# Antibody Fv variants against UPF0235 protein DSZ00_09175

Target, UPF0235 protein DSZ00_09175 from Gammaproteobacteria: MSQWYRRDGDDLILLLRIQPRAGRDGFGEILDGYRKLRIKAPPVDGKANDYLVRFLAKKLGVARSAVRIEQGQTGRNKRIRIRNLSRLPELD

Starting Fv, with heavy chain (HC) and light chain (LC) each numbered sequentially: VH: QVQLVETGGGLVQPGGSLRLSCEASEITISDYIMTWVRQAPGKGLEWVSLIGLNGDTSLSDSLKGRFTVSRDNSKNTMNLEMNSLRAGDTAVYYCARGNPRFSGALDVWGQGTTVTVSS VL: AIQLTQSPSSLSASVGDRVTITCQATHDIDNDLNWYQQKPGKAPKLLIYDATNLQTGVPSRFSGSGFGTTFTFTISSLQPEDIATYFCHQREPDEDIFGPGTKVEIK

Computed backbone of the complex, before any changes:
């Protein structure tokens, strides 16, 4: 229930709180069901989202099109869908 | 210990086909970016293909149409189907694990299986 | 597509020498560069990931640095067991790119 990720059919949903302009990319603590993700990208519209999609796609070895921001395009709290992923391994 | 073992290499004539398998132990391969890398005699490393965690596949552009990569999660194996083989495909073929914890770096490698294409 | 070059293509050095290898990328890849060691007749072994992070169990004489397009791999004091070819590597989401390798030998 309070997990920062869950299955939705064949897909995986991630709930991330994005912190841009970090010195290093990395996952952080879970708060209110969102897991913090630090990214080096600037907090400029579109650039942070593009960086986030590329970061997750690289980490999972999936095409960028398999990673979709469903909600929170303009906010820190984002709902991310990963196509055809049923479980999440340790990422850190 | 985590182990990757490649099988299926051998001698084949030009135009022939071969199927390589990579069996993993002590890990679930669908948690990793499973990767094929080859090395021709005396040459460097050349990426062949990968399978992402979600099962999406990618192949080197020069090999599309001739090679196909797949994953069988029930057998914990990754396979490489090679068709229309040429002399330039002669190489040691390595199976390697891309680890999400290390940004996809290839942290475990098999010993490799040798494919020789000659007339 | 991004290409990686390495220099030198080969080198010979004495035991105890500092050895430096450079990898150049045609485009900015931030810190997304890994280094592998391949001893003769063996599979490659990961030494360094994300330009600077030493993999567990790798001796501290190995190090990496760099960001953007130029990356450096250093062996602070060359040992006999370091005879190998060293490869840089960059991972895109859906492909891997390797440098051509640098062969290191003992004088």
């Amino acid at each position: 229930m309070s997990q920062w990720y869950r299955r939705d059919g064949d897909d995986l949903i991630l709930l991330l709180r994005i912190q841009p302009r970090a010195g290093r990319d990395g996952f952080g603590e879970i708060l209110d069901g969102y897991r913090k993700l630090r990214i080096k990208a600037p907090p400029v519209d579109g650039k942070a989202n593009d960086y986030l999609v590329r970061f997750l796609a690289k980490k999972l070895g999936v095409a960028r099109s398999a990673v979709r921001i469903e909600q929170g395009q303009t906010g820190r709290n984002k709902r991310i869908r990963i196509r055809n992923l049923s479980r999440l391994p340790e990422l850190d | 210990q985590v182990q990757l073992v490649e099988t299926g290499g051998g001698l084949v004539q030009p135009g022939g086909s071969l199927r390589l398998s990579c069996e993993a132990s002590e890990i679930t391969i669908s948690d990793y970016i499973m990767t094929w890398v080859r090395q021709a005699p005396g040459k460097g490393l050349e990426w062949v293909s990968l399978i992402g965690l979600n099962g999406d596949t990618s192949l080197s552009d020069s090999l599309k149409g001739r090679f196909t990569v797949s994953r069988d999660n029930s057998k914990n194996t990754m396979n490489l189907e090679m068709n229309s083989l040429r002399a330039g495909d002669t190489a040691v073929y390595y199976c390697a694990r891309g680890n999400p914890r290390f940004s996809g770096a290839l942290d475990v490698w098999g010993q490799g299986t040798t494919v020789t294409v000659s007339s | 597509a991004i290409q990686l070059t390495q220099s030198p293509s080969s080198l010979s050095a004495s035991v105890g020498d500092r050895v430096t290898i450079t990898c150049q990328a045609t485009h900015d890849i931030d810190n997304d560069l890994n280094w592998y060691q391949q001893k003769p007749g063996k599979a490659p072994k990961l030494l360094i990931y994300d330009a600077t992070n030493l993999q567990t169990g790798v001796p501290s004489r190995f190090s990496g640095s760099g960001f953007g397009t130029t990356f450096t791999f250093t062996i602070s004091s060359l040992q006999p067991e370091d005879i190998a070819t060293y490869f840089c590597h960059q991972r895109e989401p859906d492909e891997d790119i390797f440098g051509p390798g640098t062969k290191v030998e003992i004088k």

All structures and outcomes were predicted by computer, and none was measured in an assay.

## HC D31N/I33M

In CDR-H1, HC D31 formed a salt bridge with target R87 and touched P89, while HC I33 lay against target L60 and G61. The double replacement was predicted to be neutral and was not kept. N31 made no stable contact and M33 retained only G61, suggesting that the lost contacts contributed little.

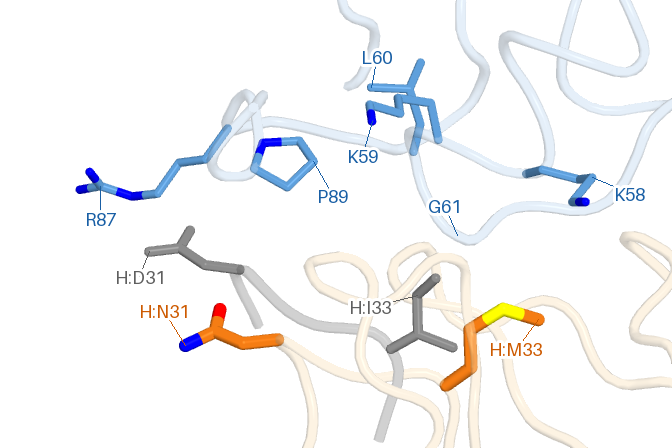
HC D31N/I33M with target K58–G61, R87 and P89, showing old side chains in gray, new ones in orange and target residues in blue. Here and below, any dashes link polar atoms that lie close in one sampled model; the discussion ignores those that don't recur across predictions.

## LC D32N

LC D32 in CDR-L1 packed against target K58 and paired with its charge. With asparagine here, predicted affinity rose, and the mutant became the running best. N32 kept the packing without the salt bridge. LC P93 shifted from target K58 toward G61 and V62, and LC F67 reached target K40. Removing the charge may have let the light chain settle more favorably.

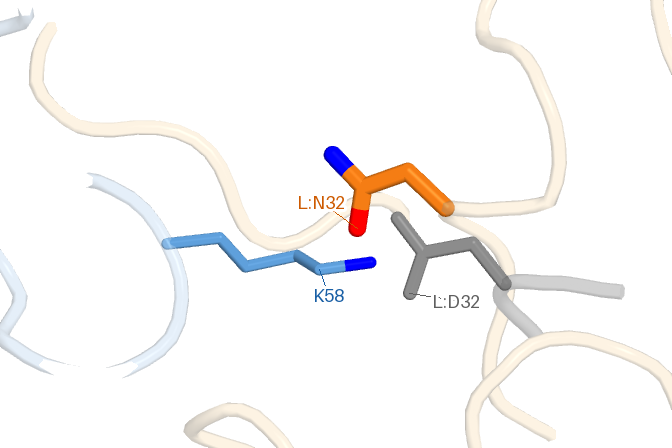
LC D32N beside target K58.

## HC G52L

HC G52 in CDR-H2 only grazed target L60 and G61. The G52L mutant was predicted to bind better and became the running best. L52 covered the target loop G61–V62–A63, probably filling space that glycine had left empty. The backbone hydrogen bond from HC L53 moved from target L60 to G61, and LC N32 gained a hydrogen bond to target K58.

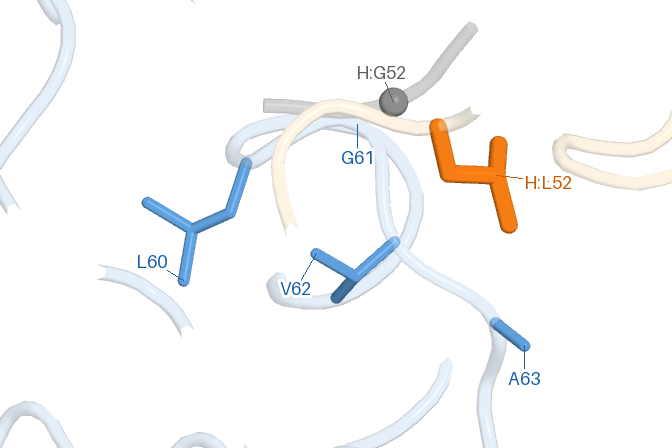
HC G52L with target L60–A63.

## HC L52I

HC L52, resting on target G61, V62 and A63, was replaced by its isomer isoleucine. Judged against the running best, the modelled hold was looser, so leucine stayed. I52 missed A63, and HC N54 lost its contacts with target V62, R83 and L85, although new contacts formed elsewhere. Branching closer to the backbone probably suited this loop less well.

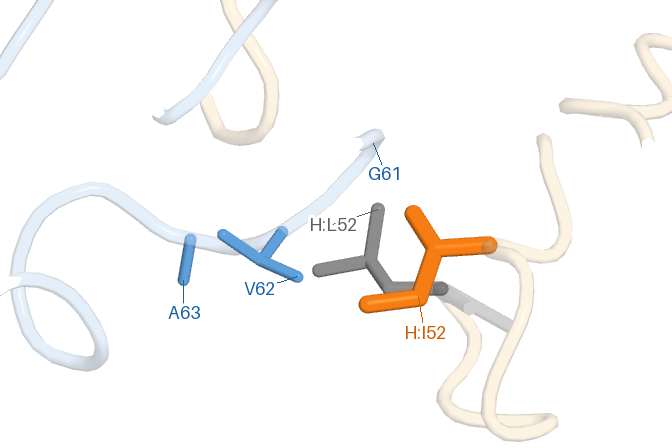
HC L52I with target G61–A63.

## HC T28W

HC T28 in CDR-H1 made only glancing contact with target R87. In silico, tryptophan lowered affinity, and it was discarded. W28 found no stable partner on the target, and the contacts did not explain the decline.

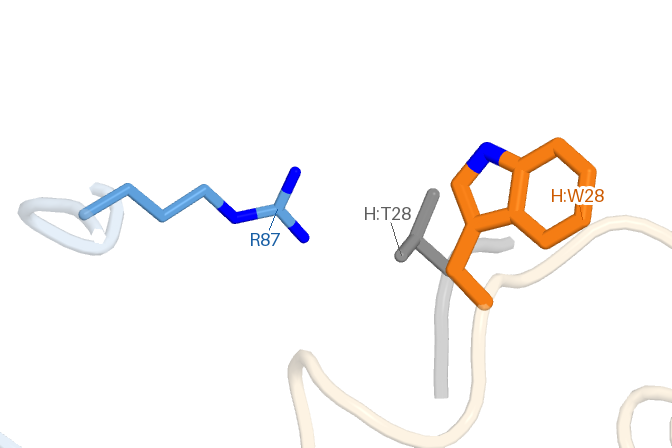
HC T28W near target R87.

## HC R101K

HC R101 in CDR-H3 lay against target D92 and hydrogen-bonded to its backbone. Lysine was a neutral change in the prediction, and arginine was retained. K101 instead formed a salt bridge with target E90, so either cation could apparently find a partner in this acidic stretch.

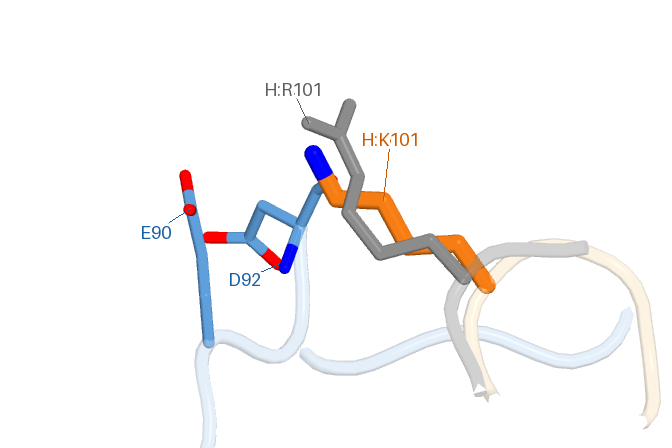
HC R101K with target E90 and D92.

## HC S103A/G104F

In CDR-H3, HC S103 touched target K58, while HC G104 had no stable contact. With both replacements, computed affinity increased, and the pair entered the running best. A103 only brushed K58, whereas F104 packed against target L60 and G61. HC P100 also gained contact with target P89, and LC N31 and N32 made new contacts with K58. Added hydrophobic packing was a plausible cause, but neither replacement was tested alone.

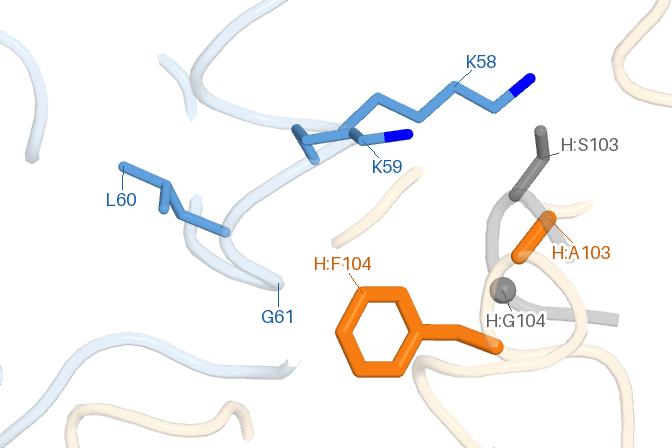
HC S103A/G104F with target K58–G61.

## LC N32Y

LC N32 both packed against and hydrogen-bonded to target K58. The tyrosine mutant was predicted to bind about equally well and was not adopted. Y32 lay against target R54 and K58, and LC E92 gained a salt bridge with R54. These gains may have offset the loss of the hydrogen bonds from LC N31 and N32 to K58.

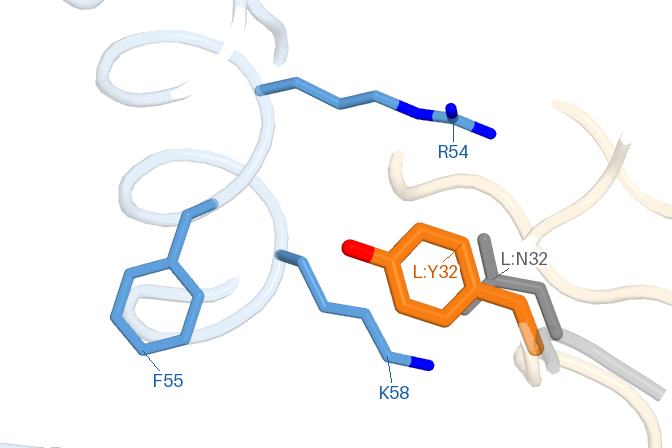
LC N32Y with target R54, F55 and K58.

## LC N31Y

LC N31 in CDR-L1 hydrogen-bonded to target K58. With tyrosine in its place, the modelled hold was neither firmer nor looser, and N31 stayed. Y31 packed against K58, an apparently even exchange of polar for nonpolar contact.

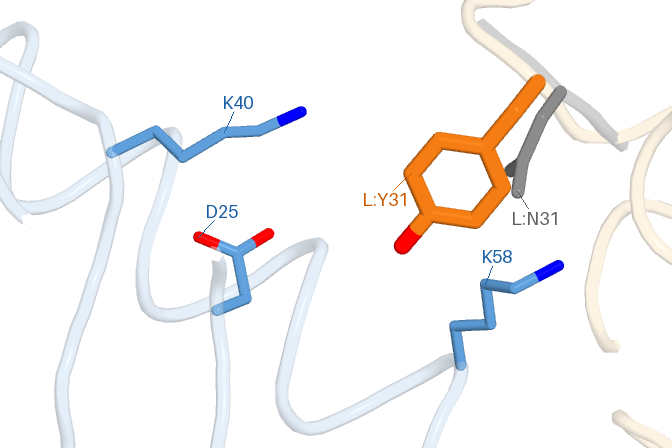
LC N31Y with target D25, K40 and K58.

## LC P93S

LC P93 in CDR-L3 rested on A57 in a target helix. In silico, serine did not alter affinity, and proline was kept. S93 hydrogen-bonded to the backbone of target V62 and R64, while LC D30 and E92 engaged target R54. The new contacts may only have compensated for the packing and rigidity of proline.

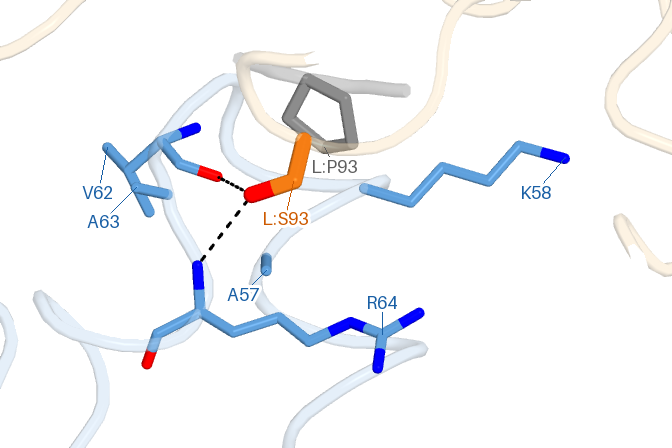
LC P93S with target A57, K58 and V62–R64.

## HC D56F

HC D56 in CDR-H2 formed a salt bridge with target R83. Phenylalanine was predicted to give a worse binder and was rejected. F56 packed against target R83 and N84, but ring contact with this polar loop probably could not replace the charge pair.

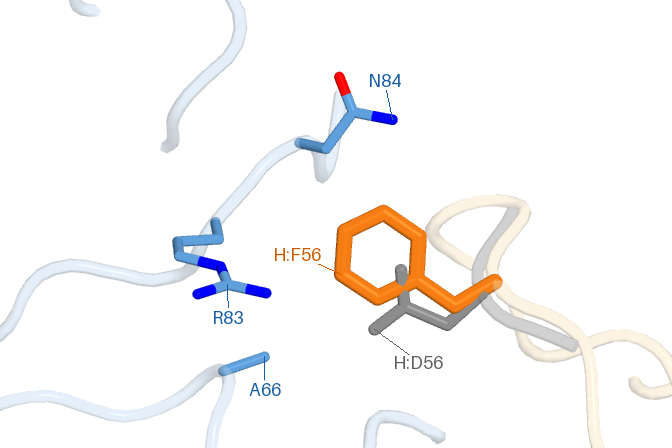
HC D56F with target A66, R83 and N84.

## LC P93Y

LC P93, still against target A57, was next replaced by tyrosine. Predicted affinity held steady, leaving the running best unchanged. Y93 spread across target R54, A57, K58 and R64. Together with the serine result, this suggested a tolerant position where extra contact area brought little benefit.

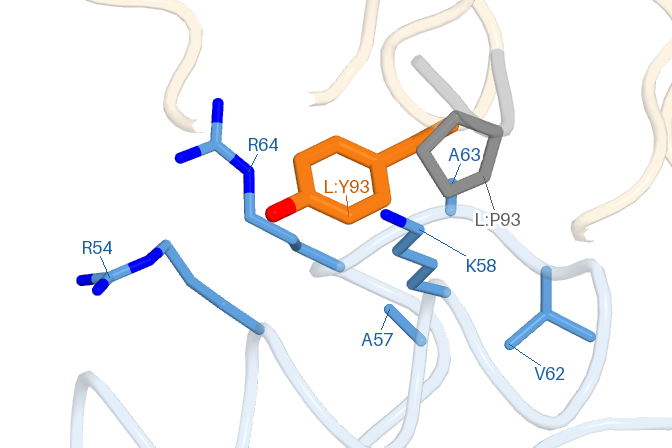
LC P93Y with target R54, A57, K58 and V62–R64.

## HC D31Y

HC D31 still paired with target R87. The D31Y mutant was computed to bind about as well as the running best and was not carried forward. Y31 packed against R87, and HC P100 lost target P89. As with D31N/I33M, this salt bridge appeared dispensable.

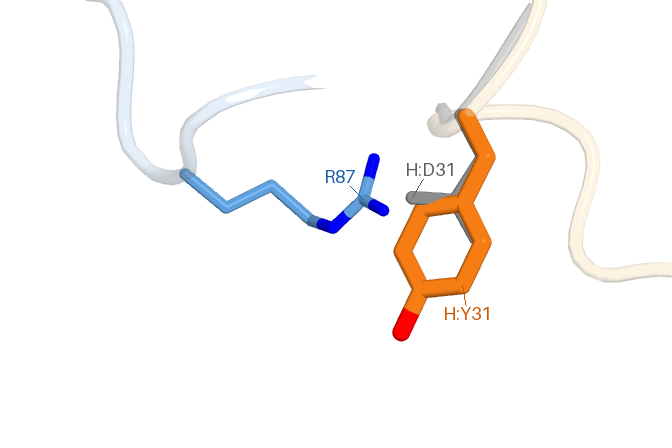
HC D31Y beside target R87.

## HC F104W

HC F104 covered target L60 and G61. With tryptophan, the predicted grip was comparable, so phenylalanine remained. W104 hydrogen-bonded to the backbone of target K58 and touched G61 and P89, while HC P100 lost P89. The larger ring seemed to redistribute contacts without a net benefit.

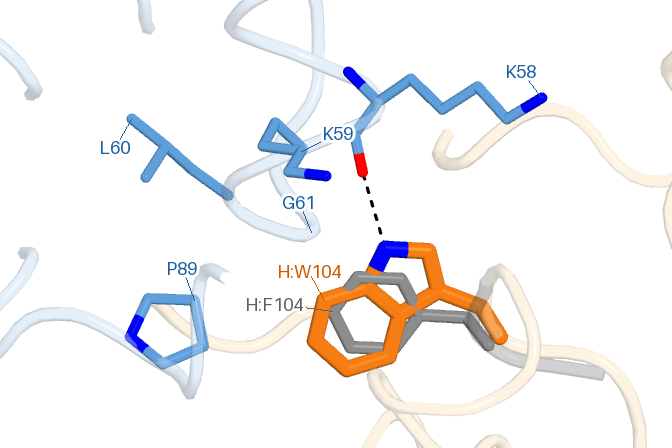
HC F104W with target K58–G61 and P89.

## LC D94E

LC D94 in CDR-L3 lay against target A63. In silico, glutamate left affinity about the same, and it was not kept. E94 made the same contact, so the longer acid apparently reached nothing new.

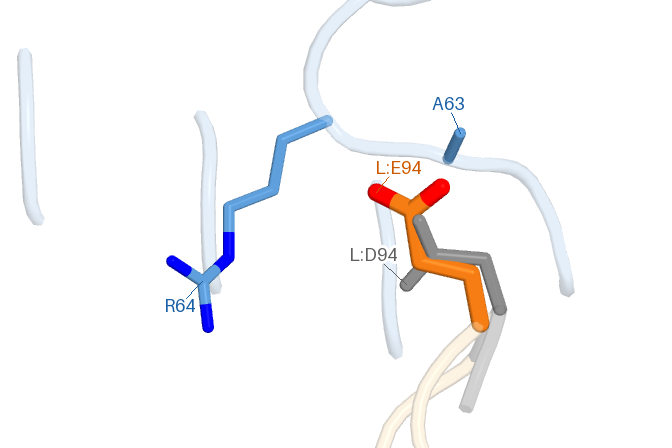
LC D94E with target A63 and R64.

## HC I33R/LC P93I

HC I33 packed against target G61, and LC P93 against target A57. The double mutant was predicted to bind far worse and was discarded. R33 made no stable contact, and I93 touched K58 instead of A57. HC L53 lost its packing on target G61, and LC D50 lost its salt bridge with target K58. Because LC position 93 had tolerated serine and tyrosine, a bulky cation beside the nonpolar G61 contact was the likelier cause, although neither replacement was isolated.

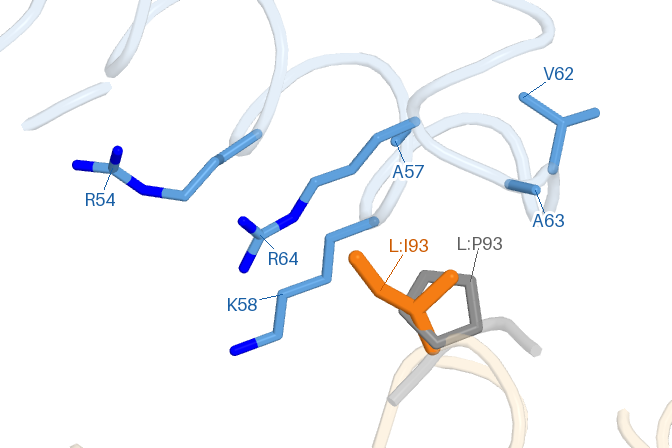
LC P93I with target R54, A57, K58 and V62–R64.

## Overall best design

The best design carried HC G52L/S103A/G104F and LC D32N. It was predicted to bind far better than the starting Fv, with a confidently modelled interface.

Final sequence: VH: QVQLVETGGGLVQPGGSLRLSCEASEITISDYIMTWVRQAPGKGLEWVSLILLNGDTSLSDSLKGRFTVSRDNSKNTMNLEMNSLRAGDTAVYYCARGNPRFAFALDVWGQGTTVTVSS VL: AIQLTQSPSSLSASVGDRVTITCQATHDIDNNLNWYQQKPGKAPKLLIYDATNLQTGVPSRFSGSGFGTTFTFTISSLQPEDIATYFCHQREPDEDIFGPGTKVEIK

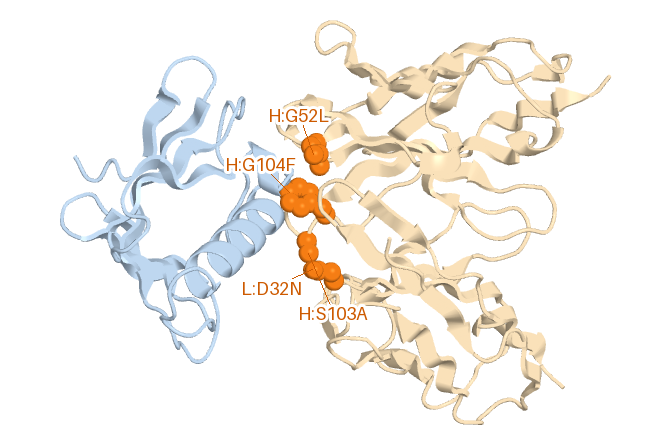
The final complex, with the target in pale blue, the binder in pale orange and side chains that differ from the start as orange spheres.

## What the predictions favored

The predictions favored hydrophobic coverage of target L60–A63 by HC I33, L52, L53 and F104, with a backbone hydrogen bond from L53 to G61. Leucine at HC 52 outperformed both glycine and isoleucine. Either phenylalanine or tryptophan served at HC 104, alongside A103.

Target K58 was held by LC N31, N32 and D50. At LC 32, an uncharged residue was preferred to aspartate, and tyrosine matched asparagine. Beside target R83–L85, HC N54 supplied packing and a hydrogen bond, and the models favored keeping the acid at HC 56. Either arginine or lysine at HC 101 suited the acidic stretch around target E90. HC 31 and LC 31, 93 and 94 accepted single replacements without predicted gain.

The predictions argued against isoleucine at HC 52, phenylalanine at HC 56, tryptophan at HC 28 and, most strongly, the combination of HC I33R with LC P93I.